# Designing a minibinder against a phage tail-completion protein

How do you grip a surface where charged side chains, hydrophobic groups and exposed loop backbone lie side by side? Each polar group that a binder covers gives up water and needs a new partner, while each hydrophobic group needs a close fit. That is the problem posed by this site on a tail-completion protein from an unclassified member of the Caudoviricetes.

Here is the target: MIESYDAVKTKLVDKLRLITFASGYHSDVTVLEGWLTFYAKDLAKGTNGKTFPAVSVHYGSDTYKLNPDSIDATVDRVIKVTGAVTTNTPEEVNQKLDELLKDVKSAIGTQRKLTITATDFMLPEGNDPYAMFDMSIVININEKWEL

And here is our starting minibinder, 94 residues long: SELEDNESQLKAMDKRVETHGASDEAILNAAENFFKQMVRDFADDLAEGASEEEKAMMRENLQMLADIARKYLKDPKKVKVIEDKVAEARKEVN

Every effect on binding comes from computation rather than experiment, and so does every structure.

The binder presents two helices. Helix 1 lies against the target's F21 to Y25 and S106 to Q111 stretches, while helix 2 faces the target helix carrying K11, D14, K15 and L18. Mutations are always in the binder. Each candidate is made from the best design so far, the incumbent, and judged against it.

1. With E2R and A30L, the predicted interface is far worse than the incumbent's. In the starting design, E2 on helix 1 hydrogen-bonds to the target's Q111 and rests against it, while A30 on helix 2 only grazes the target's T20 and S23. The candidate cannot be placed on the target with confidence. Reversing a charge may hurt, or leucine may crowd the loop, but we cannot separate the two. We keep the starting design.

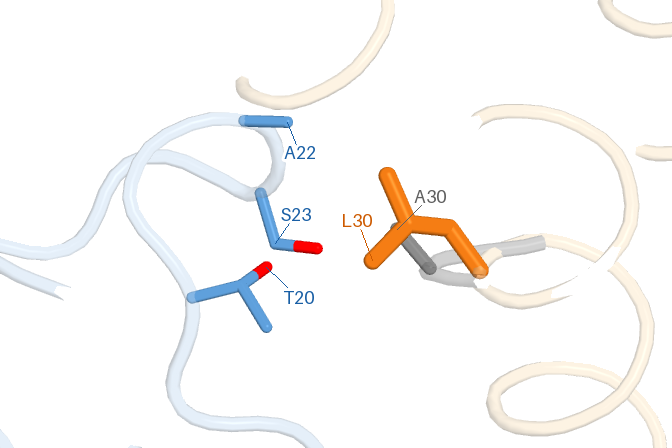
A30L is shown with the old side chain in gray, the new one in orange, and target residues T20, A22 and S23 in blue. Each close-up shows one of several predicted models, with close polar atoms joined by dashes; only those that persist from model to model count as bonds in the text.

2. The computed effect of R16L on binding is a large reduction. From helix 1, R16 hydrogen-bonds to the backbone of the target's F21, G24 and Y25, and lies against F21, A22 and G24. A leucine side chain offers hydrophobic surface but donates no hydrogen bonds. No reliable binding arrangement emerges, plausibly because that hold on the backbone is gone, so arginine stays.

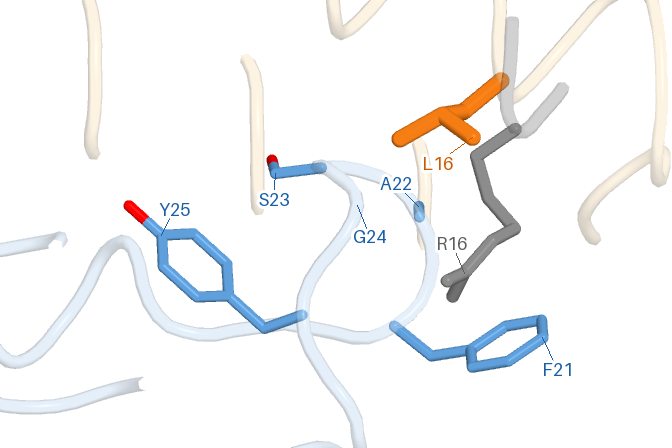
R16L is shown beside target residues F21 through Y25.

3. For R16E, the prediction is a severe setback. Glutamate keeps this position polar, yet the binder again finds no convincing placement. Polarity has a direction: backbone carbonyls accept hydrogen bonds, and arginine donates them. Glutamate is another acceptor, and a shorter one, so it probably cannot satisfy the same target groups. The incumbent stands.

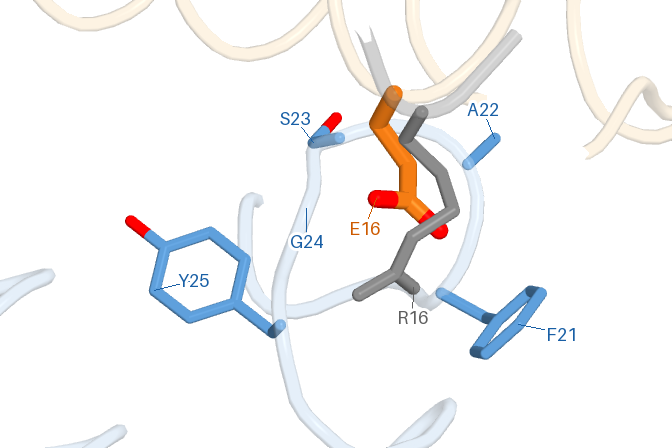
R16E appears with the target's F21, A22, S23, G24 and Y25.

4. Introduce A12E and V17K, and what you get is a steep decline in predicted binding. Both positions are on helix 1, where A12 skims the target's S23 and G24, and V17 just reaches its A22. The replacements are longer and charged, and may be costly to fit so near the target. With no trustworthy model of the new complex, we cannot blame either alone, and neither goes forward.

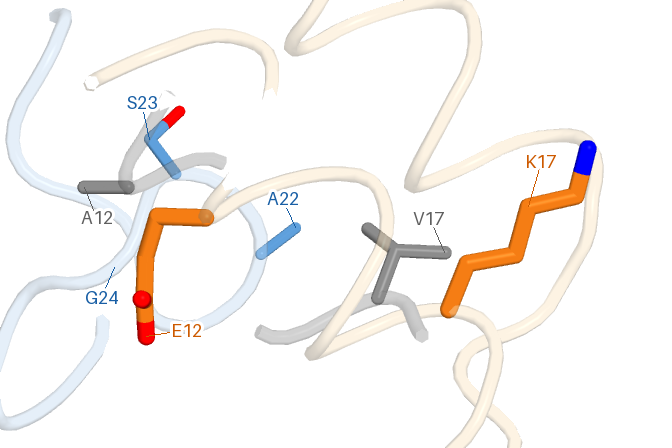
A12E and V17K are drawn with target residues A22, S23 and G24.

5. Next come D5T and A30R: modelled binding worsens sharply. D5, early in helix 1, hydrogen-bonds to both the backbone and the side chain of the target's T110. Threonine may be unable to reproduce that geometry, while arginine at position 30 asks for much more room than alanine beside the target's T20 and S23. Either could explain why the candidate's placement is uncertain. We drop both.

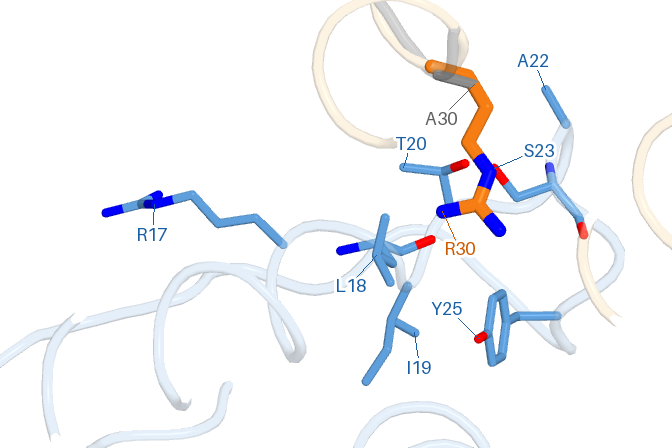
A30R, laid onto the earlier design's pose, is shown among target residues including R17, L18, T20 and S23.

6. The interface computed for M13R is far poorer than the incumbent's. M13, on helix 1, nestles against the target's S23. Methionine is flexible and uncharged, whereas arginine brings a charge that needs water or a partner. The new contacts cannot be read reliably, but a reasonable inference is that this spot suits a slim, nonpolar side chain. We retain methionine.

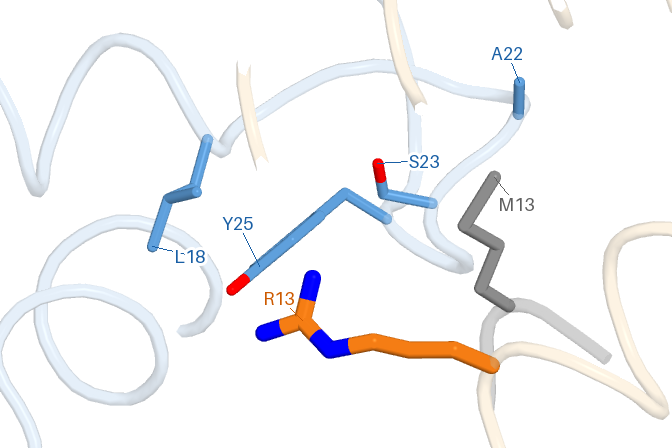
M13R is overlaid on the earlier design's pose, with the target's L18, A22, S23 and Y25.

7. Together, M13H and D44P have the expected effect of greatly reducing binding. Histidine puts a polar ring where methionine meets the target's S23. On helix 2, D44 forms a salt bridge with the target's K11, although it also sits near the like charge of the target's E3. Proline removes that aspartate and tends to disrupt helices too. The complex is left poorly defined, either mutation may be responsible, and both are discarded.

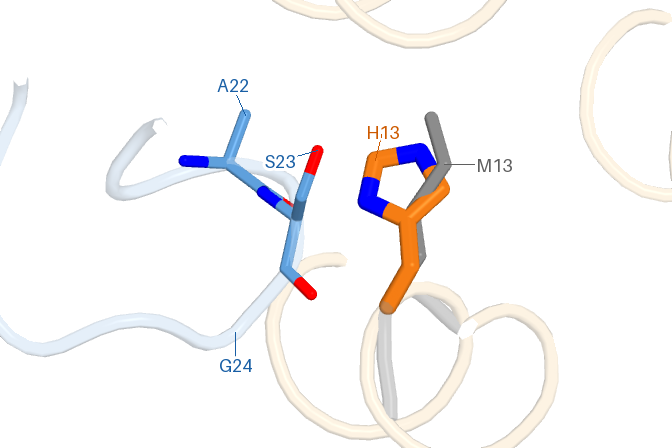
M13H is laid onto the earlier design's pose beside target residues A22, S23 and G24.

8. The verdict on R16F with A26K is a major predicted setback. Phenylalanine might in principle stack with the target's F21, but it cannot supply arginine's hydrogen bonds. On helix 2, lysine adds length and charge where A26 only brushes the target's A22. No dependable complex results. The earlier single mutations make losing R16 a sufficient explanation, though they do not clear A26K. The incumbent remains.

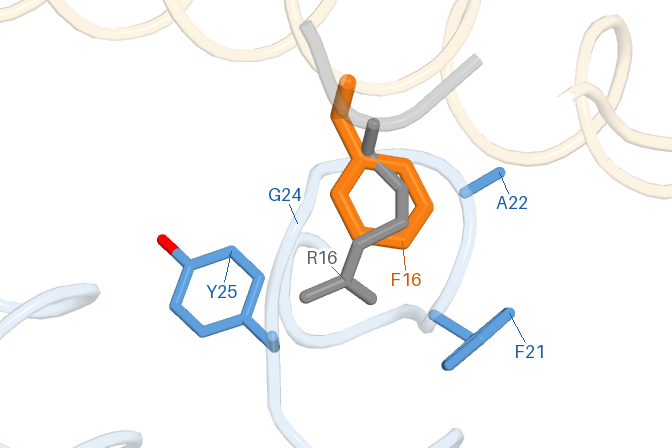
R16F is shown with target residues F21, A22, G24 and Y25.

9. Put in Q9F and R40E, and computed binding falls a long way. Q9 on helix 1 hydrogen-bonds to the backbone of the target's S106, which a phenyl ring cannot do. R40 on helix 2 has only glancing contact with the target's T10, K11 and D14, but glutamate there might be repelled by D14. Both explanations are tentative, since the binder has no well-defined placement. We carry neither mutation forward.

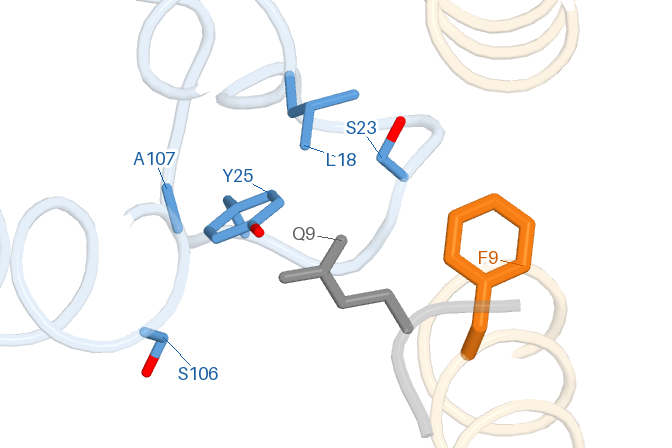
Q9F, placed on the earlier design's pose, appears with the target's L18, S23, Y25, S106 and A107.

10. Now consider R16K: predicted binding worsens. Lysine still lies against the target's F21 and G24 and hydrogen-bonds to the backbone of Y25. It loses the backbone bonds to F21 and G24, along with the packing against A22. Elsewhere, binder R40 gains packing with target K11, and binder E2 loses its packing with target Q111. Positive charge seems to do only part of the job, and arginine's broad, branched tip probably does the rest. We keep R16.

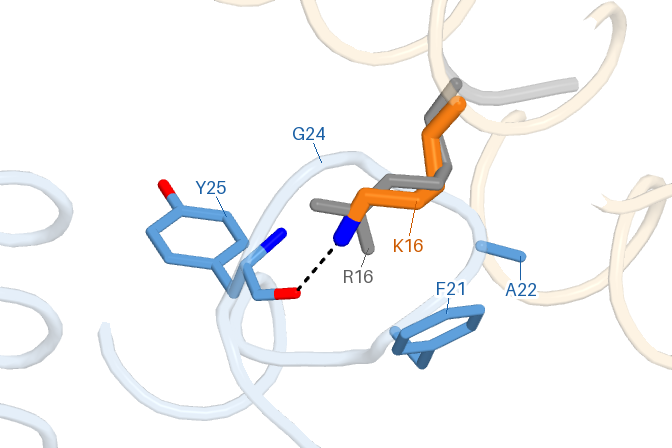
R16K is drawn beside the target's F21, A22, G24 and Y25.

11. For M13Y, the modelled interface is much worse than the incumbent's. Tyrosine puts a broad, rigid ring where methionine meets the target's S23, and the binder no longer settles into a credible position. Arginine and tyrosine differ greatly, but both are larger than methionine and end in polar groups, which supports the idea of a snug space. M13 stays.

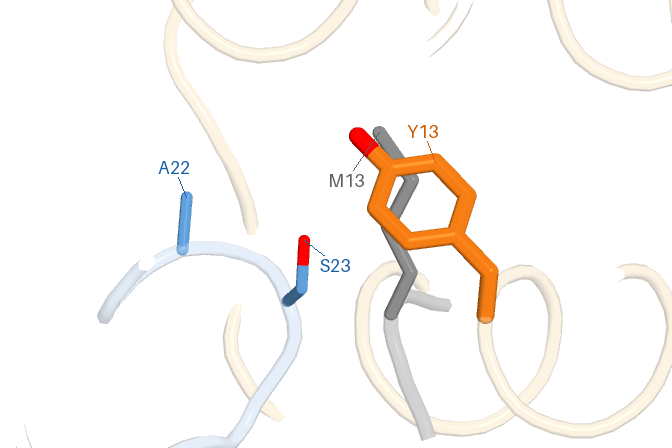
M13Y appears next to target residues A22 and S23.

12. The effect of D5L and D44N is a large reduction in expected binding. Leucine cannot make aspartate's hydrogen bonds to the target's T110. Asparagine roughly preserves the shape at position 44 but lacks the charge for a salt bridge to the target's K11. We have no firm picture of the new contacts, and either loss could matter. The starting design is still the incumbent.

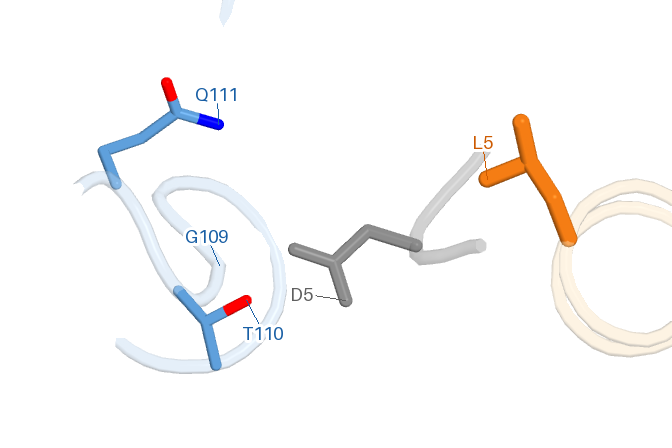
D5L is superimposed on the earlier design's pose, with target residues G109, T110 and Q111.

13. For Q37L, the prediction is a large improvement. Glutamine at this helix 2 position rests against the target's L18. Leucine keeps that contact and also packs against the target's D14 and K15. Why would leucine suit charged neighbours? Their charges sit at the tips, and the carbon atoms beneath can form a nonpolar patch with L18. Covering that patch probably explains the gain, which comes even though binder E2 loses its contacts with target Q111. This candidate becomes the incumbent.

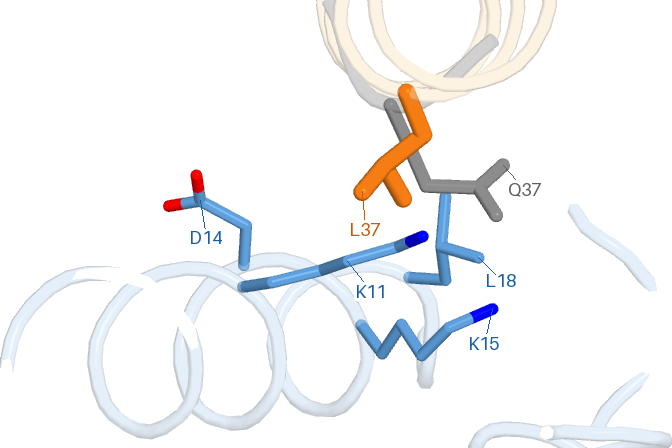
Q37L is shown with the target's K11, D14, K15 and L18.

14. Add Q9H and N33D, and you get no clear shift in predicted binding. In the current incumbent, Q9 hydrogen-bonds to the target's Y25 and leans on it. Histidine gives up the bond but packs against both Y25 and the target's L18. On helix 2, N33D loses a hydrogen bond to the backbone of the target's R17, and the salt bridge from binder K36 to target D14 also disappears. New packing may offset these losses, or the bonds may contribute little. We stay with Q37L alone.

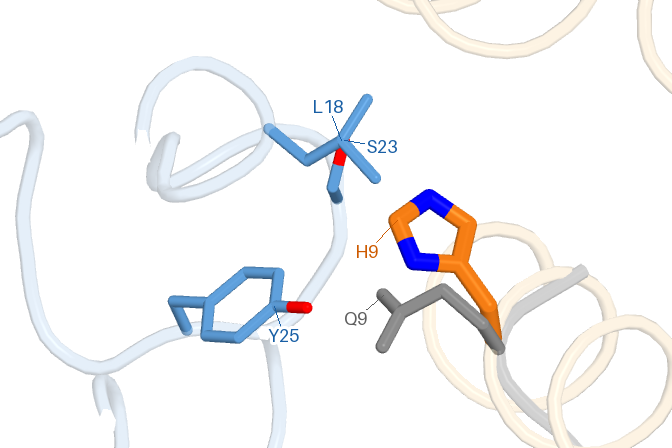
Q9H is drawn with target residues L18, S23 and Y25.

15. We turn to A12G: computed binding worsens. Alanine and glycine both make only faint contact with the target's S23 and G24, so the contacts do not explain this result. Glycine makes a backbone more flexible and generally destabilizes helices, which might matter just one turn from the binder's R16. We keep alanine.

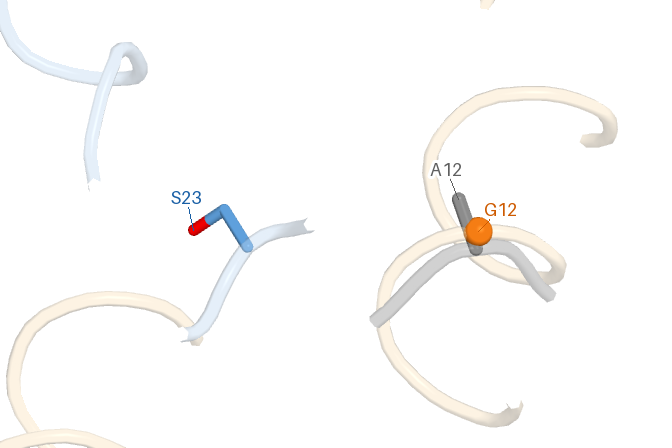
A12G is shown near the target's S23.

16. With L37V and R40S, the predicted interface is better than the incumbent's. Valine covers the same target residues as leucine: D14, K15 and L18. A turn along helix 2, R40 has a salt bridge to the target's D14 in the incumbent, and serine gives it up, scarcely reaching the target's K11. Meanwhile, binder N33 gains packing against target R17, and binder K36 against target D14. Smaller side chains may let the helix seat more closely, but neither mutation can take the credit alone. Both pass into the new incumbent.

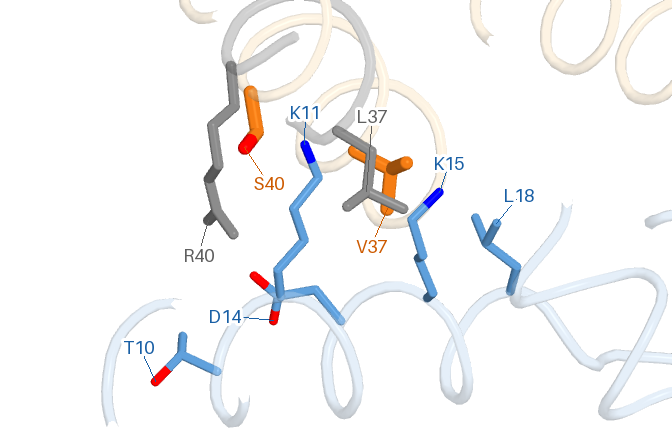
L37V and R40S appear with target residues T10, K11, D14, K15 and L18.

17. The modelled effect of E48Q on binding is roughly neutral. E48, farther along helix 2, forms a salt bridge with R112 in a target loop. Glutamine has about the same reach and makes a hydrogen bond to the same arginine. A neutral polar partner appears to be enough here. With no clear gain, the incumbent keeps E48.

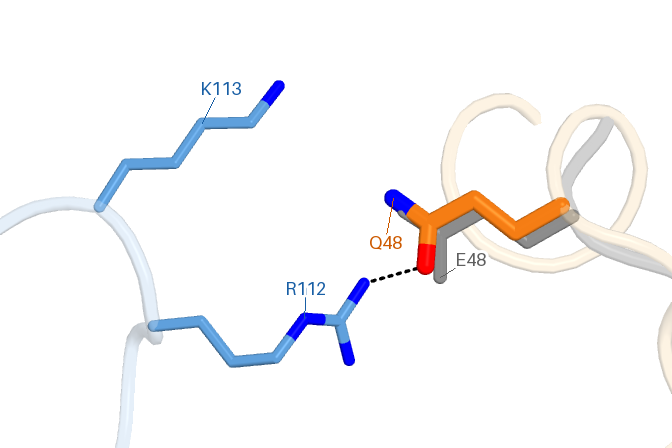
E48Q is shown beside the target's R112 and K113.

18. Introduce A26Y and K36Y, both on helix 2, and you get a large decline in predicted binding. Where alanine hardly meets the target's A22, Y26 hydrogen-bonds to the backbone of target F21 and A22 and to target D28, and packs against A22 and D28. Binder M13 also gains contact with A22. However, Y36 keeps only the packing against the target's D14, losing lysine's salt bridge, and binder N33 loses its hold on the target's R17. Those losses may outweigh the gains, perhaps because the rings displace the helix. Neither mutation is kept.

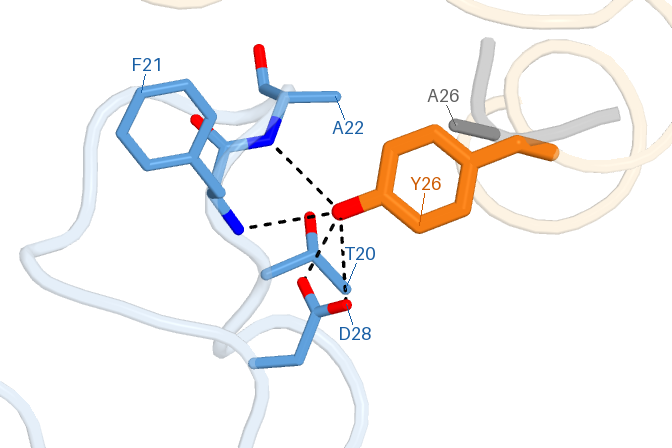
A26Y is drawn with target residues T20, F21, A22 and D28.

The best design overall is candidate 16, which differs from the start by Q37V and R40S. Its interface is modelled with confidence, and it is predicted to bind far better than the starting design.

Here is its sequence: SELEDNESQLKAMDKRVETHGASDEAILNAAENFFKVMVSDFADDLAEGASEEEKAMMRENLQMLADIARKYLKDPKKVKVIEDKVAEARKEVN

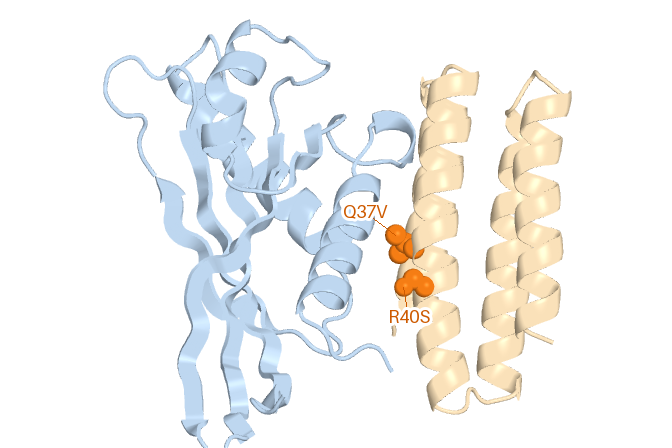
The whole final complex shows the target in pale blue and the binder in pale orange, with the Q37V and R40S side chains as orange spheres.

So what does this target want from a binder? On helix 1, the predictions favor arginine at position 16 to hydrogen-bond with the target backbone from F21 to Y25, methionine at 13 against the target's S23, and alanine over glycine at 12. The best design also retains hydrogen bonds from D5 to the target's T110 and from Q9 to its Y25 and S106, although no candidate tests those positions alone.

On helix 2, the predictions favor an aliphatic side chain at 37 over the target's D14, K15 and L18, with valine plus serine at 40 the best combination tried. Around it, binder F34 covers target L18 and binder N33 holds target R17. Complementary charges line the edge: binder K36 meets target D14, binder D41 and D44 meet target K11, and binder E2, D45 and E48 meet target R112, with glutamine serving about as well at 48.

The predictions argue against replacing R16, even with lysine, and against bulky, polar-tipped residues at 13. More tentatively, since the evidence comes from paired mutations, they discourage large side chains at 12, 26 and 30, proline within helix 2, and removing the charges at 36 and 44.